Mutational analysis of a minibinder against a DUF4142 domain protein

The target is a DUF4142 domain-containing protein from Paraburkholderia.

Target sequence: MIPSRKAAALVLLAALSLRMYDVHAQHTDQQIAAILMVANRAEIEAGNLALSRSQRRSIQNFAGQMIAEHRDLYQSAVELTQRLMLYPENSRMSEAFRNEGDDNLARLNAADEYAFDGDYLYQQVTYNQQLVHAVDNTLLPSAKNAELKALLVRARVIFILNLDHAIRLQSARVW

Starting binder sequence: MSDLFDPRFIARLRRRLDRSDDPSHERARILLDAAIYALRRDDDEEARIIAAELIEFVLKILRRR

Predicted structure:
Amino acid sequence: MIPSRKAAALVLLAALSLRMYDVHAQHTDQQIAAILMVANRAEIEAGNLALSRSQRRSIQNFAGQMIAEHRDLYQSAVELTQRLMLYPENSRMSEAFRNEGDDNLARLNAADEYAFDGDYLYQQVTYNQQLVHAVDNTLLPSAKNAELKALLVRARVIFILNLDHAIRLQSARVW
Amino acid sequence: MSDLFDPRFIARLRRRLDRSDDPSHERARILLDAAIYALRRDDDEEARIIAAELIEFVLKILRRR
């Protein structure tokens, strides 16, 4: 089975990235938690809209997976912050992800039936690229709590797999 | 709590995931591979915490049935 080789390579690159980012922390664990919660909520909202608007089974299945996985991540972040008494704190980065999610949702709401699926997939590619970039360059290097780091590693894996899935769905379209 | 890092336990878990054709188990398999990779960093406490998080989530996925 070939998929595990590519997945293992992505995991290996993630571990190497952790070692490469020995920089001064730019975000607190409270701010990191808020960023995760904002991003997961944005993905859940977009997924719910796609589930109701798309007529394609492949898009509906992808949206359902996005909803389920981001609910899991969101719940994990809530449970962790409550247990550690880390009160989520907004930052410029959390507001940027919130605003991008809101703008994306507004554009999806305005899209007609012919544009919706393409717009959803395009947004999933760009939003997940931005999330992976943020995790690698900012969140993991900044995180101090080991359990939060573990949650970020899990989130990174999910974001990469969903990015790859969205790209494959874009490529599989017959026009 | 069982020893999450016992190689025999991990091997059984991996075989169970390898035999599954459930799409959610494909993601679980990838997460388990990440945990196995983290455990190869033998003297790294953070790597062990990461591995435990990933393995516990794999077990959560498997319990949903």
């Amino acid at each position: 089975m070939i998929p595990s080789r590519k997945a293992a390579a992505l995991v290996l690159l993630a571990a190497l990235s952790l070692r490469m980012y020995d920089v001064h922390a730019q975000h607190t664990d409270q701010q990191i938690a808020a960023i995760l919660m904002v991003a997961n909520r944005a993905e859940i909202e977009a997924g719910n809209l796609a589930l109701s608007r798309s007529q394609r089974r492949s898009i509906q299945n992808f949206a359902g997976q996005m909803i389920a996985e981001h609910r899991d991540l969101y719940q994990s972040a809530v449970e962790l912050t409550q247990r550690l008494m880390l009160y989520p704190e907004n930052s410029r980065m959390s507001e940027a992800f919130r605003n991008e999610g809101d703008d994306n949702l507004a554009r999806l709401n305005a899209a007609d039936e012919y544009a919706f699926d393409g717009d959803y997939l395009y947004q999933q590619v760009t939003y997940n690229q931005q999330l992976v970039h943020a995790v690698d360059n900012t969140l993991l290097p900044s995180a101090k709590n080991a359990e939060l780091k573990a949650l970020l590693v899990r989130a990174r894996v999910i974001f990469i797999l969903n990015l790859d899935h969205a790209i494959r769905l874009q490529s599989a379209r017959v026009w | 709590m069982s020893d999450l890092f016992d190689p025999r336990f991990i091997a059984r878990l991996r075989r169970r995931l390898d035999r599954s054709d459930d799409p959610s188990h494909e993601r679980a398999r990838i997460l388990l591979d990440a945990a196995i990779y983290a455990l190869r960093r033998d003297d790294d406490e953070e790597a062990r915490i990461i591995a435990a998080e990933l393995i516990e989530f794999v077990l959560k996925i498997l319990r949903r049935r």

All structures and binding outcomes here come from prediction, and none has been measured.

The first candidate changes A to G at position 34, in binder helix 2, and F to L at position 57, in helix 3. A34 has no steady target contact, while F57 packs against target D72 and R154. All told, this candidate is predicted to bind more weakly than the starting design, which remains the reference. No reliable binding geometry emerges. Glycine may loosen the helix and leucine may cover less surface than the ring, but the two effects cannot be separated here.

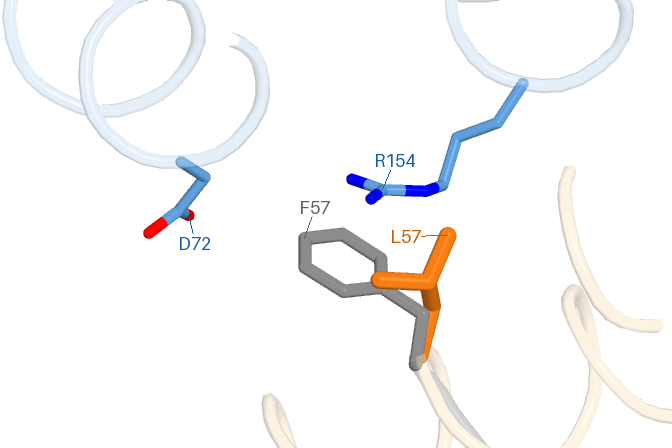
F to L at position 57, overlaid on the reference pose near target D72 and R154, with the old side chain gray, the new one orange and target residues blue. Dashes in these pictures mark polar contacts in a single prediction; the discussion ignores those that don't recur across predictions.

The next candidate changes E to M at position 46, in helix 3, where the glutamate lies against target K149 and forms a salt bridge with it. In terms of predicted binding, the mutation makes the binder inferior to the reference. The complex cannot be placed with confidence. Methionine has a flexible chain of similar length but no charge, so the missing ion pair is the likely cause.

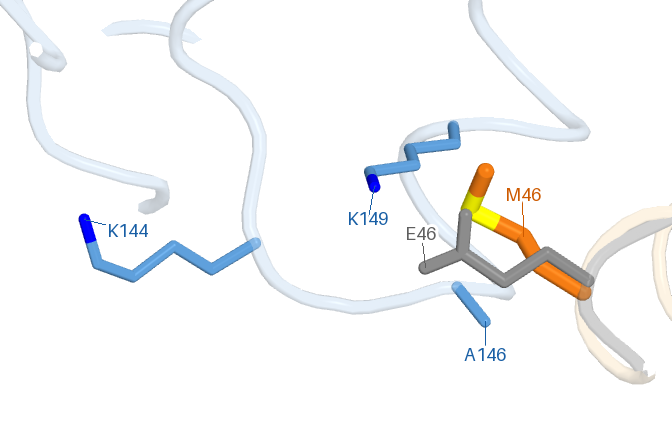
E to M at position 46, overlaid on the reference pose near target K144, A146 and K149.

Another candidate changes L to F at position 31, in helix 2, where the leucine packs against target V157. The modelled binding is much tighter, and this candidate becomes the reference. F31 reaches target I158 and L161 as well as V157. The pose shifts, adding packing of binder E53 against target L151 and R154, and of binder K60 against target D72. The larger ring probably fills a hydrophobic patch that leucine covers only in part.

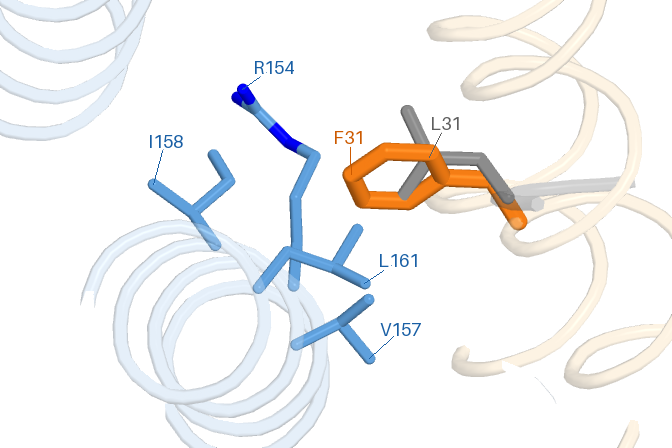
L to F at position 31, with target R154, V157, I158 and L161.

Two helix 3 mutations follow together: E to P at position 46 and I to L at position 50. E46 pairs with target K149, and I50 rests on target A150 and V153. The predicted verdict is greatly reduced binding, and neither mutation is kept. The candidate has no dependable pose. Proline removes the charge and can distort a helix, making it a plausible cause, although the reshaped side chain at position 50 may also contribute.

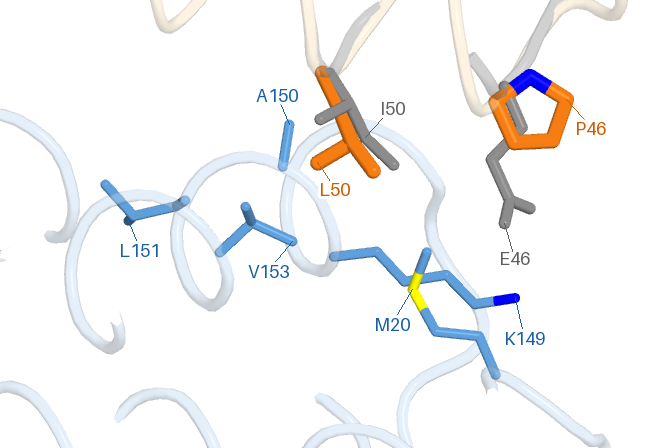
E to P at position 46 and I to L at position 50, overlaid on the reference pose near target M20, K149, A150, L151 and V153.

The following candidate changes E to K at position 46, again replacing the salt-bridge partner of target K149. Overall, it is expected to bind far more weakly than the reference. Its placement on the target is uncertain. Reversing the charge presumably turns an attraction to K149 into a repulsion.

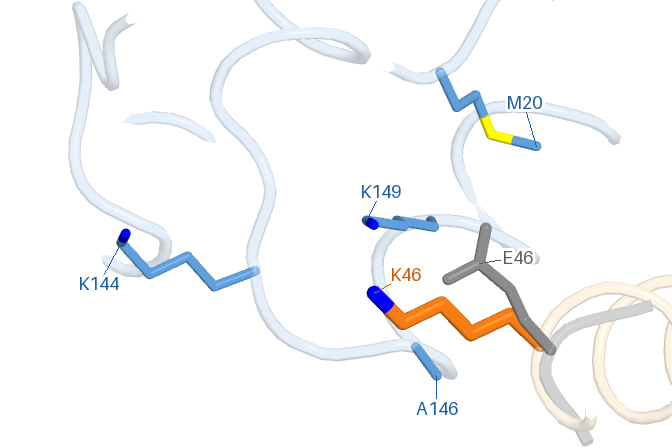
E to K at position 46, overlaid on the reference pose near target M20, K144, A146 and K149.

Next comes E to A at position 53, in helix 3. This glutamate packs against target A150, L151 and R154, and forms a salt bridge with the arginine. For predicted binding, the mutation leaves the binder far inferior to the reference. No convincing arrangement of the complex is found. Alanine lacks both the reach and the charge of glutamate, so it probably gives up the packing and the ion pair at once.

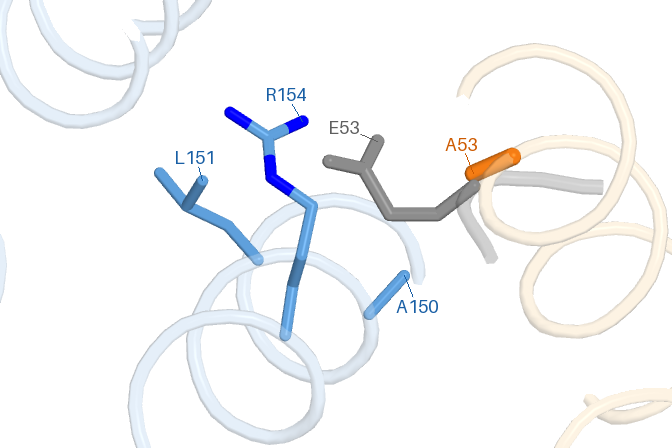
E to A at position 53, with target A150, L151 and R154.

A further candidate changes F to Y at position 57, where the ring now lies against target D72, R154 and I158. The computed binding is tighter, and the mutation is carried into a new reference. Y57 retains the packing on D72 and R154, though not I158, and adds a hydrogen bond to D72. Elsewhere, binder R41 gains contact with target L16, while binder F31 loses target L161. Tyrosine plausibly suits this partly charged surface because it keeps the ring and adds a polar tip.

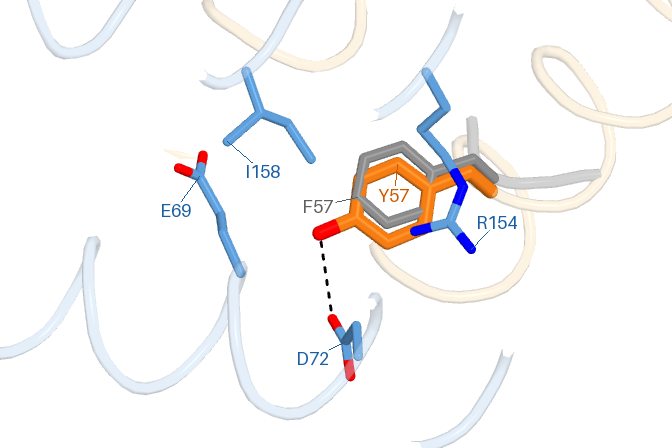
F to Y at position 57, with target E69, D72, R154 and I158.

The next mutation is A to I at position 38, a helix 2 site with no lasting target contact. The verdict from prediction is sharply reduced binding, so alanine stays. I38 makes no steady contact either, and the contacts therefore do not explain the loss. One possibility is that the bulkier, branched side chain disturbs the binder's own packing.

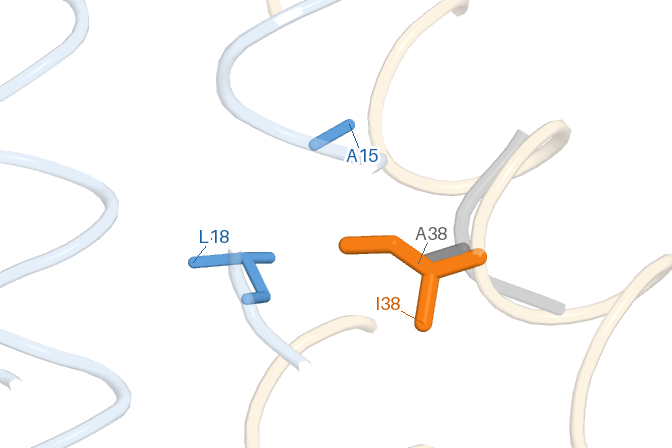
A to I at position 38, with target A15 and L18.

Another candidate changes E to G at position 46, whose contact in the current reference is the salt bridge to target K149. On balance, it is predicted to bind more weakly and is set aside. G46 has no steady target contact, and binder E26, I30 and Y37 lose their packing on target I2, V11 and A15, respectively. Glycine may weaken the helix, but the loss of negative charge is common to every replacement tried here and is the simpler explanation.

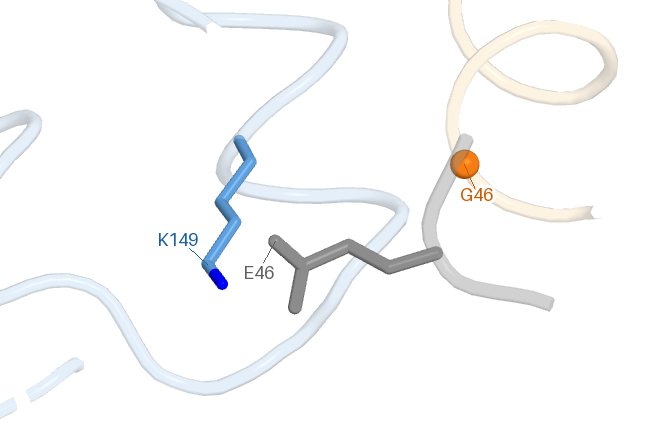
E to G at position 46, with target K149.

The following candidate changes E to S at position 53, replacing the side chain that spans target A150, L151 and R154 and pairs with the arginine. In terms of modelled binding, it falls far below the reference. S53 only grazes A150 and R154, and the salt bridge is gone. Binder K60 also loses its packing on target D72, although binder E46 gains packing on target K149. A short polar group apparently cannot stand in for a long acidic one.

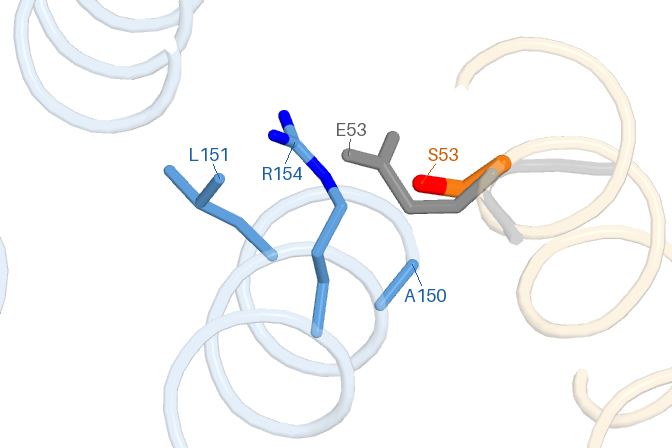
E to S at position 53, with target A150, L151 and R154.

Next is L to K at position 54, in helix 3, where the leucine packs against target R154. Binding is predicted to be much looser than that of the reference. The candidate does not settle into a credible pose. Lysine puts a positive charge beside the arginine and removes a compact hydrophobic side chain, either of which could account for the result.

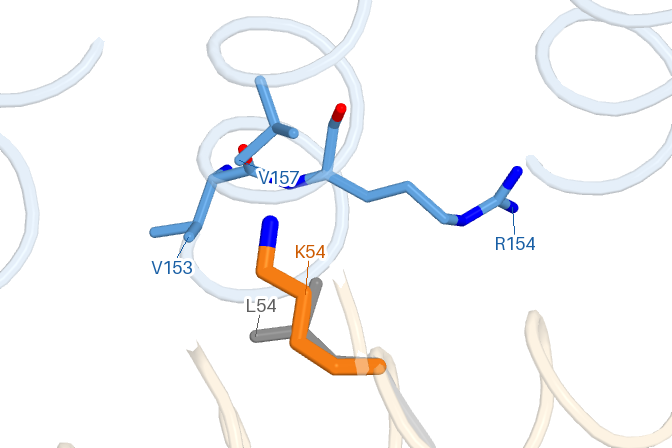
L to K at position 54, overlaid on the reference pose near target V153, R154 and V157.

A further candidate changes F to G at position 31, where the ring sits on target V157 and I158. The computed verdict is greatly reduced binding, and phenylalanine is retained. The binder's position on the target becomes unreliable. Removing the side chain presumably leaves the hydrophobic patch uncovered, in keeping with the earlier gain from enlarging it.

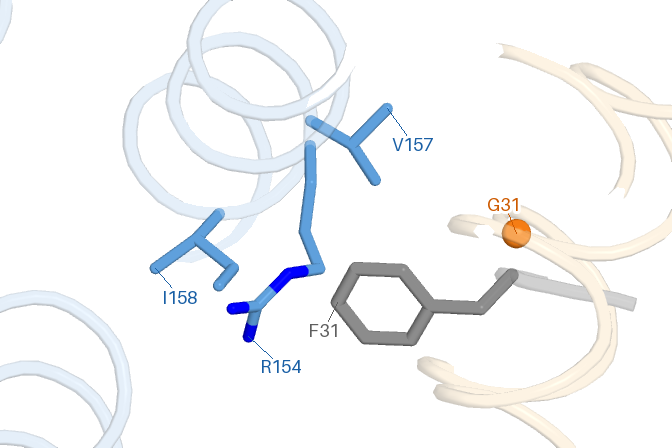
F to G at position 31, with target R154, V157 and I158.

The next candidate changes Y to L at position 57. The tyrosine packs against target D72 and R154 and hydrogen-bonds to D72. All told, this variant is expected to bind far more weakly than the reference. No well-defined complex results. Leucine offers neither a flat ring nor a hydroxyl, and with phenylalanine also ranking below tyrosine, the site seems to prefer an aromatic side chain with some polarity.

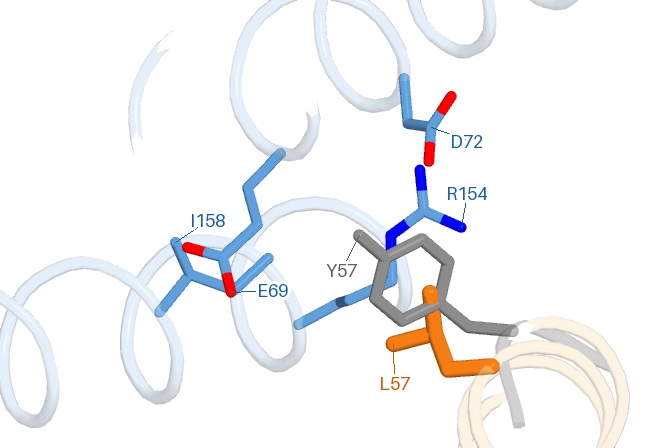
Y to L at position 57, with target E69, D72, R154 and I158.

Another mutation is R to K at position 27, in helix 2. The arginine hydrogen-bonds to target Q65 and N162, packs against Q65 and L161, and forms a salt bridge with E69. For predicted binding, lysine makes the binder inferior to the reference. K27 keeps these interactions except the packing on Q65. Binder I30 and Y37 lose target V11 and L16, respectively, while binder F31 gains target R154 and binder L54 gains target V153. These mixed changes give no clear explanation, though the broader guanidinium group of arginine may fit the polar site better.

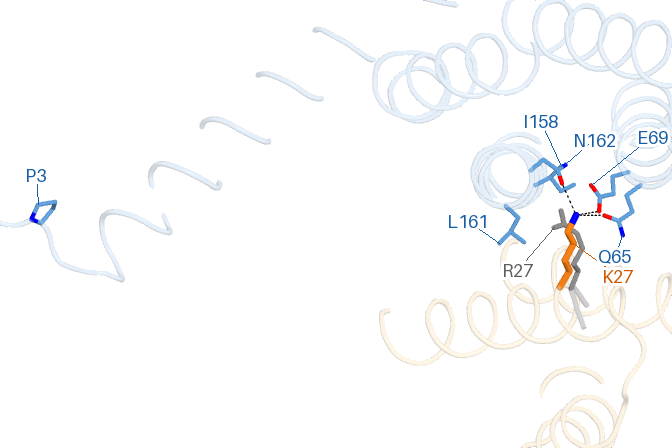
R to K at position 27, with target P3, Q65, E69, I158, L161 and N162.

The following candidate changes F to R at position 31, again replacing the ring on target V157 and I158. Its modelled binding is much looser than that of the reference. The prediction yields no trustworthy pose. Arginine is large but charged, so size alone appears insufficient on this nonpolar patch, and nearby target R154 may repel it.

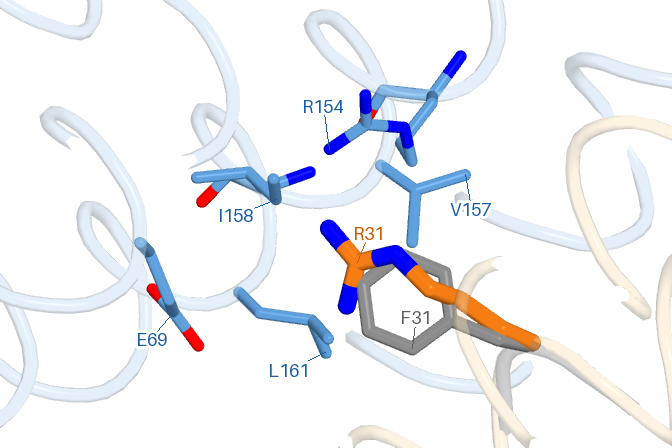
F to R at position 31, overlaid on the reference pose near target E69, R154, V157, I158 and L161.

Next comes K to L at position 60, in helix 3. The lysine packs against target D72, forms a salt bridge with it and hydrogen-bonds to target Q75. The predicted verdict is essentially unchanged binding, and the reference stands. L60 only brushes D72, and binder E26 loses contact with target I2. The lysine's polar interactions seem to add little, perhaps because water competes for them.

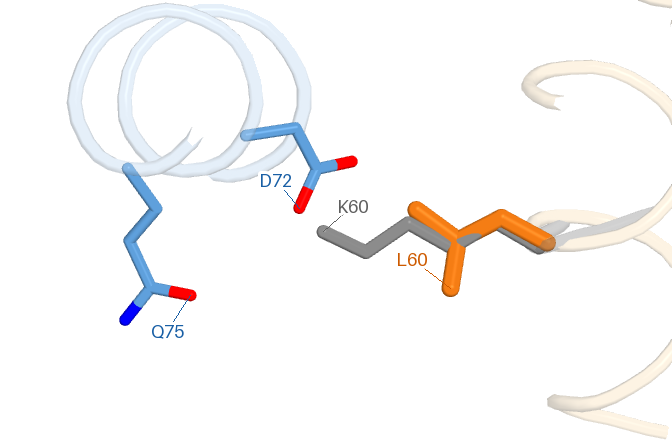
K to L at position 60, with target D72 and Q75.

A further candidate combines two helix 2 mutations, E to K at position 26 and I to V at position 30. E26 packs against target I2, and I30 against target V11 and L161. Taken together, they are predicted to strengthen binding, and both enter the reference. K26 still touches I2, while V30 keeps V11 and L161 and adds target P3. Binder F31 gains target R154 and L161, and binder E46 regains packing on target K149. However, target D72 loses its hydrogen bond to binder Y57 and its salt bridge to binder R64. Helix 2 may seat more closely, but neither mutation can be credited alone.

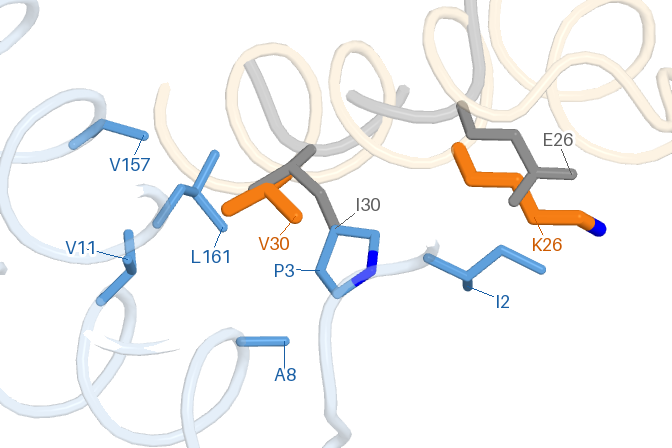
E to K at position 26 and I to V at position 30, with target I2, P3, A8, V11, V157 and L161.

The next candidate changes A to N at position 34 and K to Q at position 60. A34 now lightly touches target V11 and L12, and K60 packs against and pairs with target D72. In terms of expected binding, the candidate is on par with the reference and is not adopted. N34 packs against target V157, and Q60 hydrogen-bonds to D72, which also recovers its bonds to binder Y57 and R64. The added contacts bring no net gain. This fits a tolerant position 60, although the two mutations could offset each other.

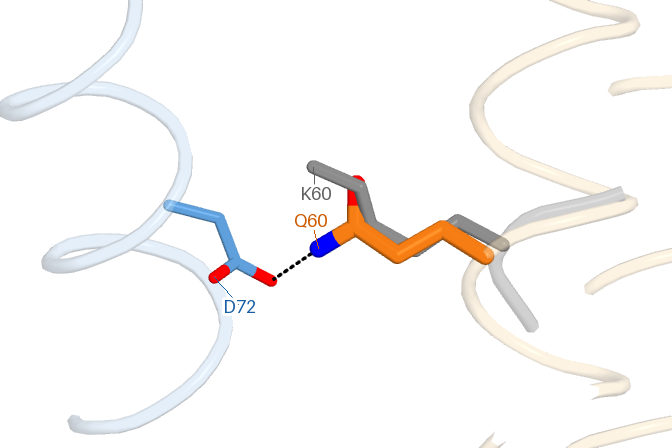
K to Q at position 60, with target D72.

The change of E to S at position 53 is then tested on the updated reference, where the glutamate still contacts target A150 and L151 and pairs with R154. Binding is predicted to be looser, though by less than before, and glutamate is kept. S53 again makes only glancing contact with A150 and R154. Binder K60 loses its packing on target D72, while binder R64 regains its salt bridge there. The repeated loss suggests that position 53 needs length and negative charge in both backgrounds.

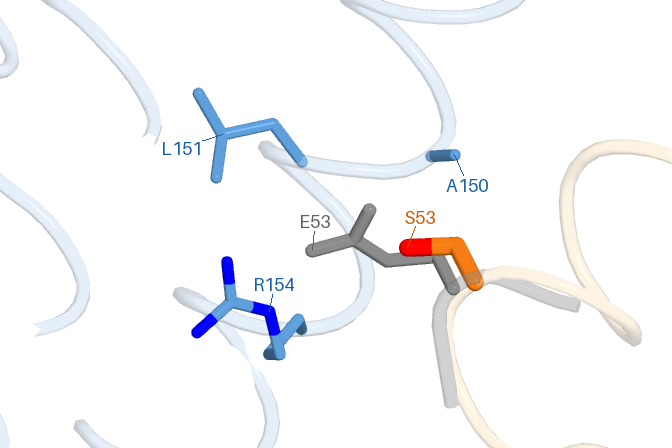
E to S at position 53 in the updated reference, with target A150, L151 and R154.

The best design overall carries E to K at position 26, I to V at position 30, L to F at position 31 and F to Y at position 57. It is predicted to bind far more strongly than the starting design, with a confidently modelled interface.

Final binder sequence: MSDLFDPRFIARLRRRLDRSDDPSHKRARVFLDAAIYALRRDDDEEARIIAAELIEYVLKILRRR

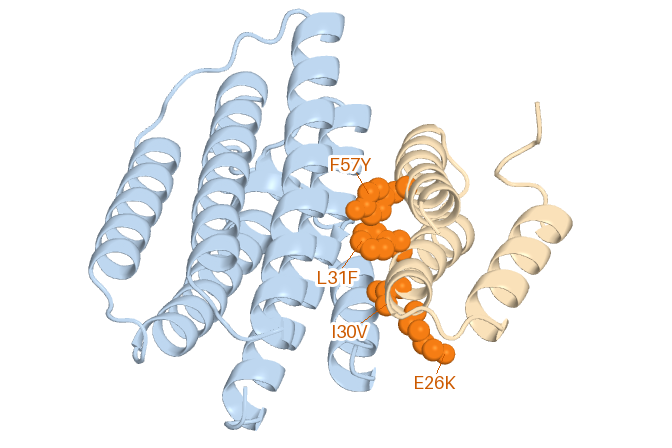
The final complex, with the target pale blue, the binder pale orange and the side chains that differ from the start as orange spheres.

Against this target, the predictions favor a large hydrophobic ring at binder position 31, covering target V157, I158 and L161, and acidic residues at positions 46 and 53, paired with target K149 and R154. They prefer tyrosine at position 57 against target R154, although its hydrogen bond to D72 is not always present. They also favor leucine over lysine at position 54, arginine over lysine at position 27 beside target Q65, E69 and N162, and alanine over isoleucine at position 38. Binder K26 and V30 are supported as a pair, while position 60 appears tolerant. Binder Y37, I49 and I50 add packing, and binder D42 and D44 pair with target R19, but none is tested alone. The changes to avoid, by these predictions, are removing either key acid, losing the ring at position 31 or 57, and placing positive charge at position 31, 46 or 54.